Designing a nanobody against an archaeal AsnC/Lrp ligand binding domain protein

A phenylalanine on a helix, the only aromatic residue of the site, is the landmark of the target surface discussed here. The target is an archaeal protein containing the ligand binding domain of the AsnC/Lrp transcription regulators, and the binder is a nanobody of 124 residues. All structures and binding effects below come from computation, and none has been measured.

Target sequence: MVEAYCLISVRPGTSSEIFERVKELDNAISVEAVTGSYDIVAKIKAESLEVLTETVFSEIRGIKGVTSTSTLTVVDLE

Starting binder: EVQLVESGGGVVQPGGSLRLSCAASGFTFSDYVMYWYRQAAGIERELIASILSSGRSWYADSVKGRFTISRDNSENTMYLQMNSLRAEDTGLYYCVKMENELGVFSGEDESEHWGQGTLVTVSS

The two are predicted to dock like this:
């Protein structure tokens, strides 16, 4: 299993719709609307890096109105 | 240098079929996720299909069941078989390579290389 935080920017006026679409993803374990440089933060838990790649670069980026993403993989520092 | 060259576009009647090709060079093709995007006049580019090096594929709802993405890693070529074409499918179709290798995330998911596009026109 791999975990990542996907930071999502959206076109103005589309945040609520895209937020709900991202919450519908099976592997999105939490989704929050945020302020700052990004509009939505989603925590993704995927069975592999291949599944994570598909989630970010296809499922999330394929939502109309998503303008950019930045994906931060979770690492174990212990 | 990365080069992506699309071909196979043309004019076709509603209900018809076309097969697009994307010839890739300048990188290790089998290491990367490849994409088809399209853009109709006056509309944002739309991601319509993606394919991992393993052949695992994803489709936007607008094309699912009608389009099939495939790749031949030995020929450095990606394909899009488009069936049951509709007027709404008219647009410029782009082959896209992401800068990220499969399984590598750097915190910047936006770097992309785009081809020049091939025009598909669905009209009677």
């Amino acid at each position: 299993m791999v975990e990542a935080y996907c930071l999502i920017s959206v076109r103005p006026g589309t945040s609520s719709e895209i937020f709900e679409r991202v919450k519908e993803l099976d592997n999105a374990i939490s989704v929050e609307a945020v302020t700052g440089s990004y509009d939505i933060v989603a925590k993704i838990k995927a069975e592999s890096l291949e599944v994570l790649t598909e989630t970010v670069f296809s499922e999330i980026r394929g939502i109309k109105g998503v303008t950019s993403t930045s994906t931060l993989t979770v690492v174990d520092l212990e | 240098e990365v080069q992506l060259v699309e071909s196979g576009g043309g004019v076709v009647q509603p209900g018809g079929s076309l097969r697009l090709s994307c010839a890739a060079s300048g990188f290790t093709f089998s290491d990367y996720v490849m994409y088809w995007y399209r853009q109709a006049a006056g509309i944002e580019r739309e991601l319509i299909a993606s394919i991992l090096s393993s052949g695992r594929s994803w489709y936007a709802d607008s094309v699912k069941g009608r389009f099939t993405i495939s790749r031949d890693n030995s020929e450095n070529t990606m394909y899009l078989q488009m069936n049951s074409l509709r007027a709404e499918d008219t647009g410029l179709y782009y082959c896209v390579k992401m800068e990220n290798e499969l399984g590598v995330f750097s915190g910047e998911d936006e770097s992309e290389h785009w081809g020049q596009g091939t025009l598909v026109t669905v009209s009677s």

Numbering runs sequentially along each chain and follows no antibody scheme. Each design adds mutations to the current lead, meaning the best binder so far, which at first is the starting sequence. That sequence has no reliably modelled position on the target.

The variant with M to D at position 98, G to F at position 103 and V to N at position 104 is predicted to bind worse and is dropped. All three mutations lie in CDR3. Neither this design nor the start can be placed with confidence, so there are no contacts to explain the difference.

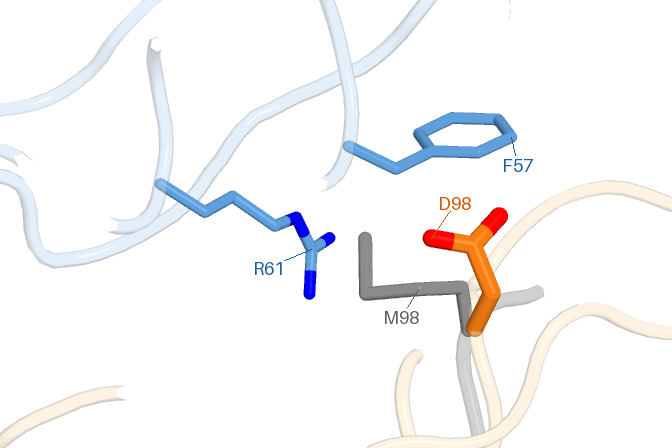
M to D at binder position 98 near target F57 and R61, with the old binder laid onto the new pose; the old side chain is gray, the new one orange and the target residues blue. Here and below, any dashes link polar atoms that lie close in one sampled model; a bond that most other predictions lack is treated as absent in the text.

Binding is next evaluated for W to Y at position 58 with N to M at position 100, which together hurt it in the prediction. CDR2 gets a smaller aromatic ring and CDR3 trades an amide for a hydrophobic chain. The binding mode stays unresolved, leaving the cause unknown, and the start remains the current lead.

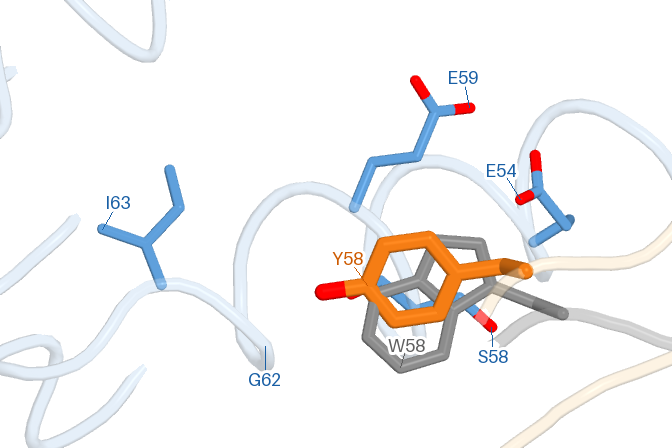
W to Y at binder position 58, with target E54, S58 and E59.

Introduced into CDR2, R to V at position 56 and S to H at position 57 give a lower predicted affinity. The pair removes a positive charge and adds a ring beside it, but again no dependable complex shows why this matters. Neither mutation is kept.

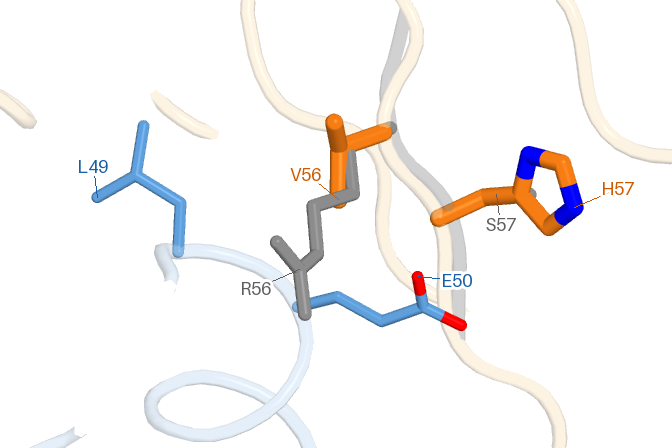
R to V at binder position 56 and S to H at position 57 near target L49 and E50, with the old binder laid onto the new pose.

L to F at position 52 with E to D at position 110 seems to help predicted binding greatly, and this design becomes the current lead. Where the start has no defined contacts, the binder now settles against a target helix and the neighbouring strand. Binder F52 in CDR2 rests on target E50, T53 and E54. Binder D110 in CDR3 forms a salt bridge with target R61 and hydrogen bonds to S68 and the backbone of T69. A flat ring may cover the helix better than leucine, and the shorter acid may hold its charge at a better distance, but the gain cannot be divided between them.

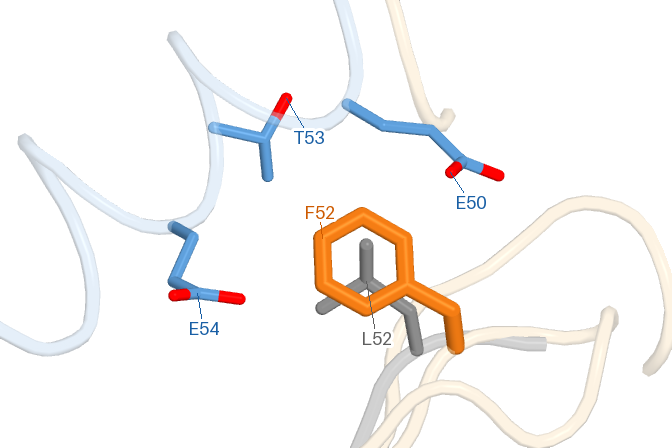
L to F at binder position 52, with target E50, T53 and E54.

There is reason to expect that W to K at position 58 with E to Y at position 112 makes binding much weaker. In the current lead, W58 of CDR2 lies against target E54 and S58, and E112 of CDR3 pairs with target R61. The variant has no clear placement. Losing either the broad indole surface or the salt bridge could be responsible, and the design is dropped.

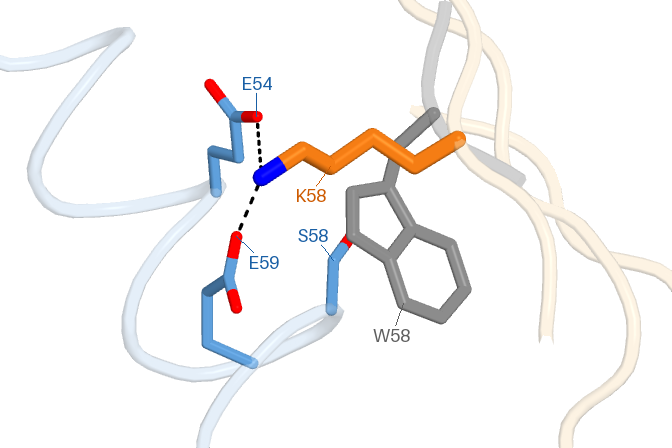
W to K at binder position 58, with target E54, S58 and E59.

The variant with F to R at position 52 and F to Y at position 105 is predicted to bind far worse and is dropped. Arginine might seem suited to target E50 and E54, but it gives up the ring that covers them. Binder F105, in CDR3, sits among target L52, T53, F57, T71 and T73, where an added hydroxyl may be costly to bury. With both mutations, the model loses its defined interface.

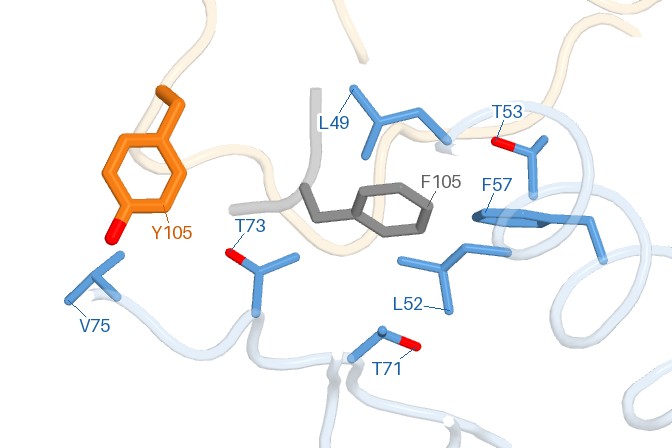
F to Y at binder position 105, overlaid on the earlier pose, with target L52, T53, F57, T71 and T73.

Binding is evaluated for Y to N at position 35, L to V at position 102 and F to W at position 105, which severely hurt it in the model. Binder Y35 in CDR1 normally touches target F57, and binder L102 leans on target E50 and T53. Both shrink, while tryptophan may be too large for the space F105 fills. No convincing complex emerges, and the current lead stands.

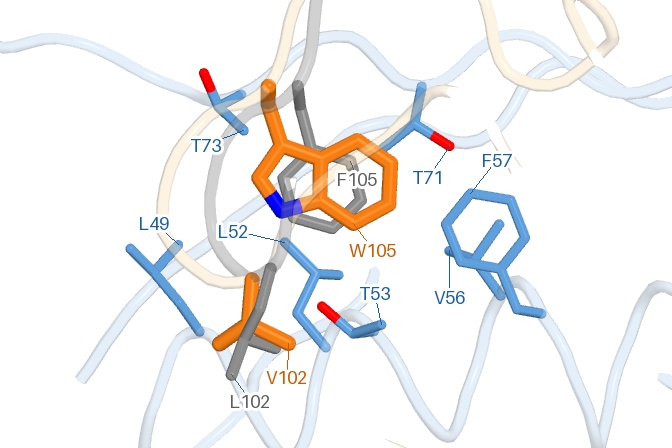
F to W at binder position 105 and L to V at position 102, with target L49, L52, T53 and F57.

Introduced into the binder, S to G at position 50 and F to V at position 105 leave predicted affinity badly compromised. Glycine lacks the hydroxyl through which S50 in CDR2 bonds to target S58, and valine probably cannot span helix and strand as the F105 ring does. The binder's position becomes uncertain, and both mutations are discarded.

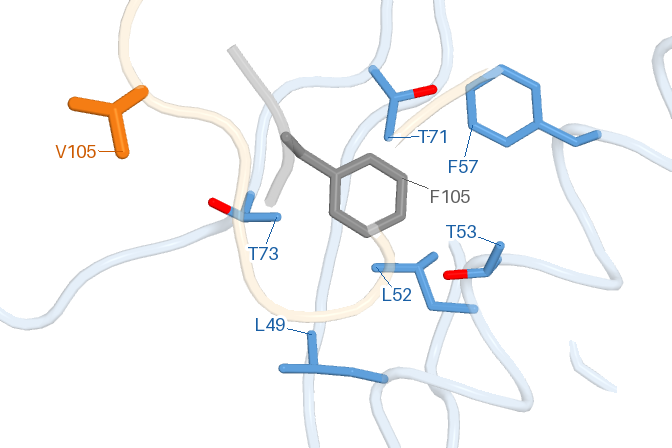
F to V at binder position 105, overlaid on the earlier pose, with target L52, F57, T71 and T73.

V to T at position 33 with G to S at position 107 seems to hurt predicted binding greatly. V33 in CDR1 only grazes target T53, whereas the backbone of G107 in CDR3 hydrogen bonds to target S70 and the backbone of T71. Glycine allows close approaches and backbone angles that other residues resist, which may be why the variant no longer docks clearly, although V33 could also matter. The current lead is unchanged.

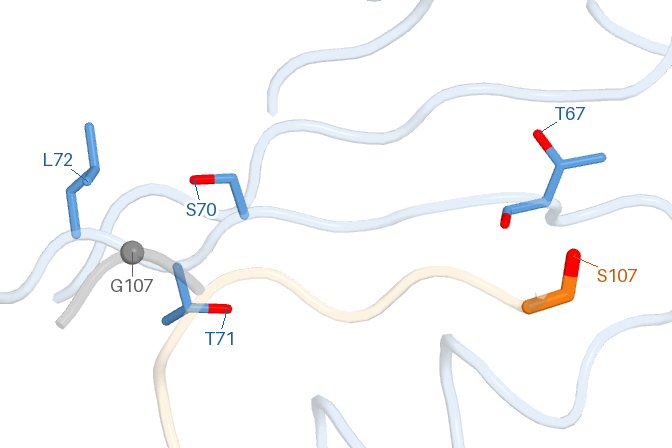
G to S at binder position 107, overlaid on the earlier pose, with target S70, T71 and L72.

There is reason to expect that F to V at position 52 with D to L at position 109 makes binding far weaker. D109 in CDR3 sits against target F57 and hydrogen bonds to the side chains of T69 and T71 and the backbone of S70 and T71. Leucine has a similar shape, but its side chain can make none of these bonds, and valine reduces coverage of the helix. The design has no trustworthy pose and is dropped.

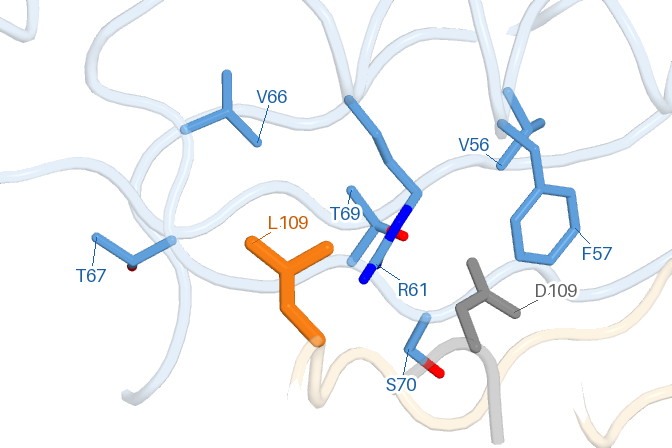
D to L at binder position 109, overlaid on the earlier pose, with target F57, R61, T69 and S70.

The variant with S to E at position 50, F to V at position 52 and R to L at position 56 is predicted to bind far worse and is set aside. In the current lead these CDR2 residues supply a hydrogen bond to target S58, a ring against the helix and a salt bridge to target E54. Adding an acid and removing a base beside an acidic helix is plausibly unfavorable, though the new complex is too uncertain to show it.

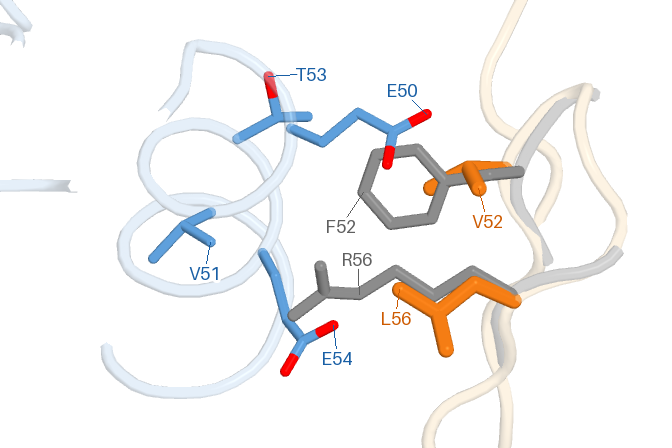
F to V at binder position 52 and R to L at position 56, overlaid on the earlier pose, with target E50, T53 and E54.

Binding is evaluated for S to Y at position 54, M to F at position 98 and D to T at position 109, which are predicted to hurt it sharply. Binder S54 just reaches target E50, and binder M98 rests on target F57, so rings here may crowd the interface. Threonine is also unlikely to reproduce the carboxylate's bonds to the target strand. The defined pose disappears, and nothing is carried forward.

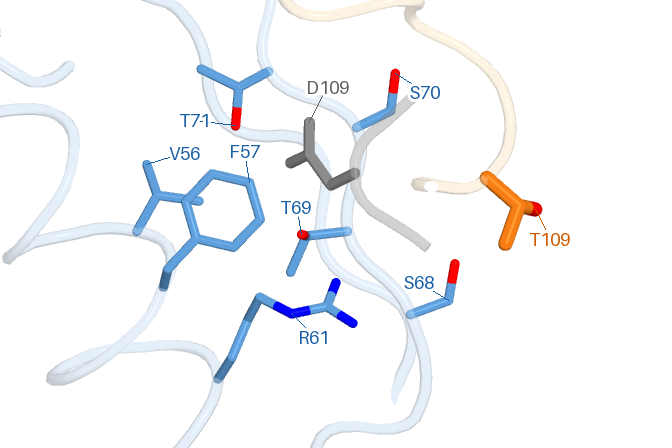
D to T at binder position 109, overlaid on the earlier pose, with target F57, T69, S70 and T71.

Introduced together, R to I at position 56, M to D at position 98 and G to D at position 103 give a much lower computed affinity. The first removes the charge that pairs with target E54. The others put acids where the current lead meets target F57 and brushes L49 and T53, and shedding water there is probably costly. The design cannot be placed reliably and is dropped.

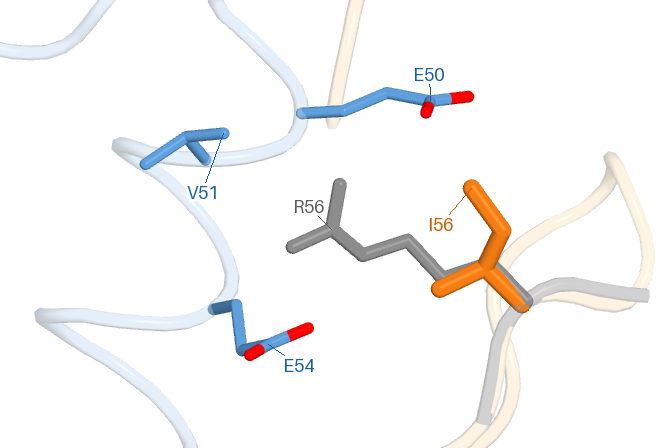
R to I at binder position 56, overlaid on the earlier pose, with target E50, V51 and E54.

M to L at position 98 with L to T at position 102 seems to help predicted binding, and this design becomes the current lead. Binder L98 keeps the contact with target F57 using a less flexible hydrophobic chain. Binder T102 only skims target T53, where leucine lay against both E50 and T53. Nearby, the backbone of binder G103 gains a hydrogen bond to target T53, while binder G107 loses its bond to the backbone of target T71. This suggests a small resettling of CDR3, with neither mutation's share isolated.

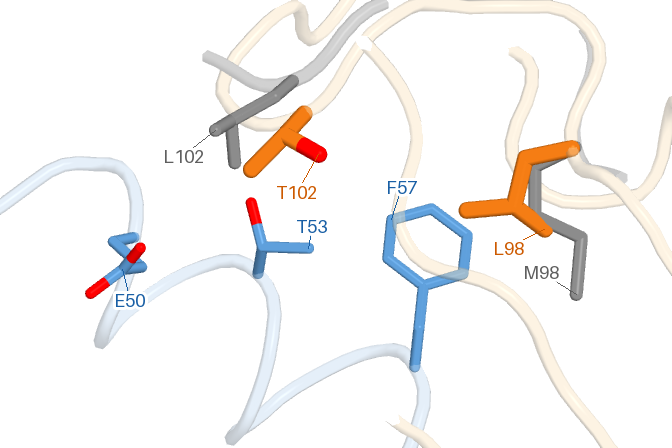
L to T at binder position 102 and M to L at position 98, with target E50, T53 and F57.

There is reason to expect that Y to H at position 35, L to V at position 98 and G to A at position 107 make binding much weaker. Binder Y35 and L98 both press on target F57, and smaller replacements may leave gaps around it. Alanine could also disturb the backbone bond from binder G107 to target S70. No clear binding mode survives, and the current lead stays.

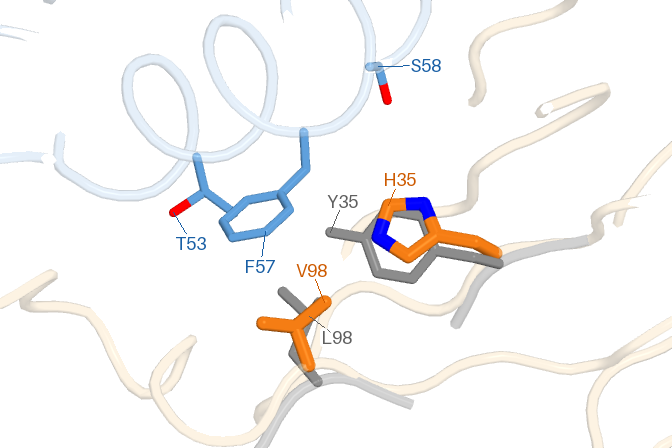
Y to H at binder position 35 and L to V at position 98, with target T53, F57 and S58.

The variant with W to F at position 58, F to I at position 105 and D to F at position 109 is predicted to bind far worse and is dropped. It shrinks the ring lying on target E54, S58 and E59, removes the ring between helix and strand, and replaces the acid bonded to that strand. Any of these could explain its failure to settle on the target.

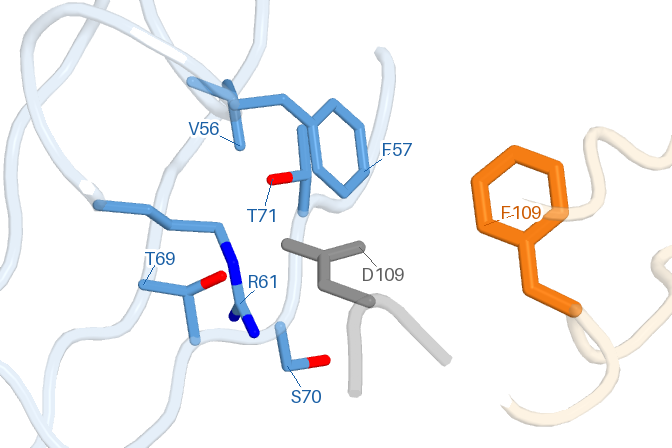
D to F at binder position 109, overlaid on the earlier pose, with target F57, T69, S70 and T71.

Binding is evaluated for T to E at position 102 with E to D at position 112, which hurt it greatly in the prediction. Binder T102 lightly touches target T53, so a glutamate there may be repelled by target E50 and E54. Aspartate at 112 keeps the charge but may fall short of target R61. The model is too uncertain to distinguish these ideas, and neither mutation is kept.

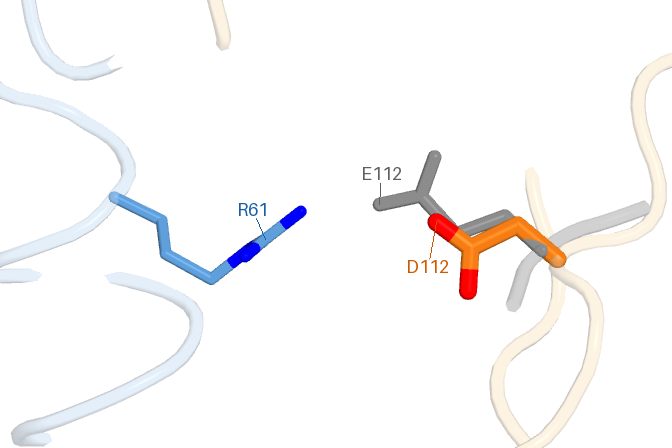
E to D at binder position 112, overlaid on the earlier pose, with target R61.

Introduced into the binder, S to Q at position 57, V to E at position 104 and E to Y at position 112 give an improved predicted affinity, making this the current lead. Position 57 still only grazes target E54, and position 104 has no lasting contact before or after. Binder Y112 replaces the salt bridge to target R61 with a hydrogen bond and packing, as suits an aromatic ring beside arginine, and binder S54 gains a hydrogen bond to target E50. The credit belongs to the set. Still, Y112 being acceptable here suggests that lysine at 58 was the main liability in their earlier pairing.

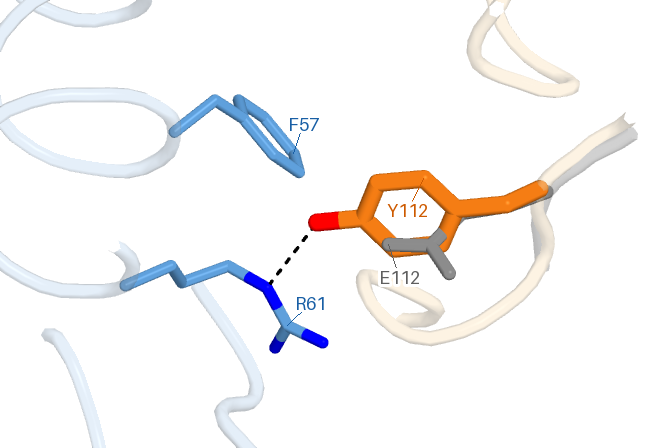
E to Y at binder position 112, with target F57 and R61.

D to S at position 109 with D to L at position 110 seems to hurt predicted binding severely. In the current lead these aspartates bond along the target strand from S68 to T71, and D110 also pairs with target R61. Serine probably replaces little of that network and leucine's side chain none of it. The binder loses its defined position, and the design is dropped.

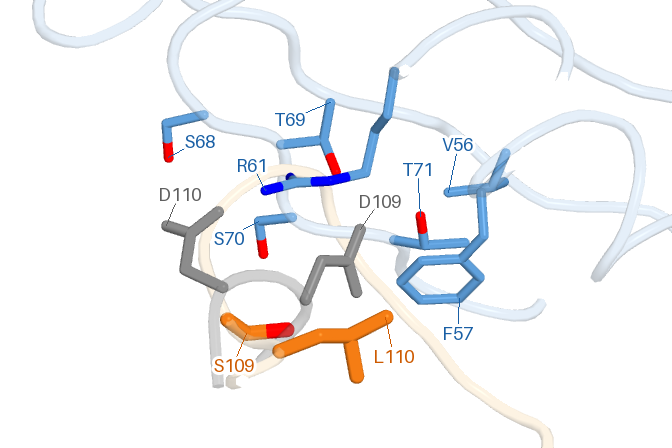
D to S at binder position 109 and D to L at position 110, overlaid on the earlier pose, with target R61, S68, T69, S70 and T71.

The best design overall differs from the start by carrying F52, Q57, L98, T102, E104, D110 and Y112. It is predicted to bind far better than the start, and its interface is modelled with confidence.

Final binder: EVQLVESGGGVVQPGGSLRLSCAASGFTFSDYVMYWYRQAAGIERELIASIFSSGRQWYADSVKGRFTISRDNSENTMYLQMNSLRAEDTGLYYCVKLENETGEFSGEDDSYHWGQGTLVTVSS

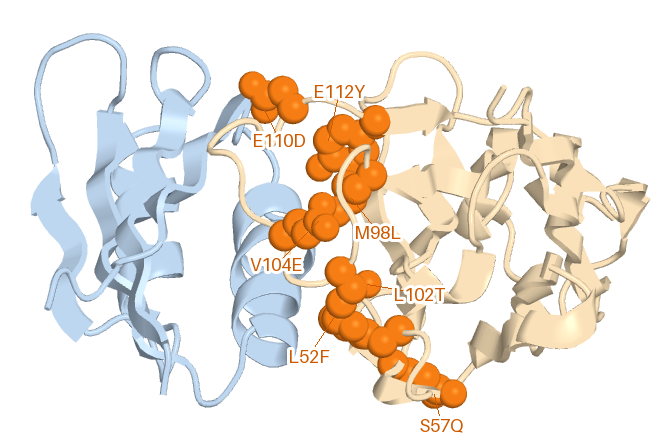
The whole final complex, with the target pale blue, the binder pale orange and the side chains that differ from the start as orange spheres.

The predictions favor a binder that surrounds target F57 with well-fitted hydrophobic groups: tyrosine at 35, leucine or methionine at 98, and phenylalanine at 105, which also reaches target L49, L52, T53, T71 and T73. Along the helix they favor aromatic rings at binder positions 52 and 58, arginine at 56 opposite target E54, and serines at 50 and 54 bonding to target S58 and E50. In the framework, binder L47 touches target S58 and binder E44 pairs with target R11, though no design tests either.

At the target strand, the predictions favor polar partners: aspartates at binder positions 109 and 110, and glycine at 107 with its backbone bonded to target S70. Target R61 is met by binder D110 and by a side chain with enough reach at 112, either glutamate or, in the best design, tyrosine.

Because every design changes several residues, rules for single positions remain inferences. The most consistent are to keep binder F105 and D109, since every design replacing either is predicted to bind far worse. The predictions also argue against removing the ring at 52, adding a side chain at 107, putting charge against target F57, and trading away R56 or adding acids opposite target E50 and E54.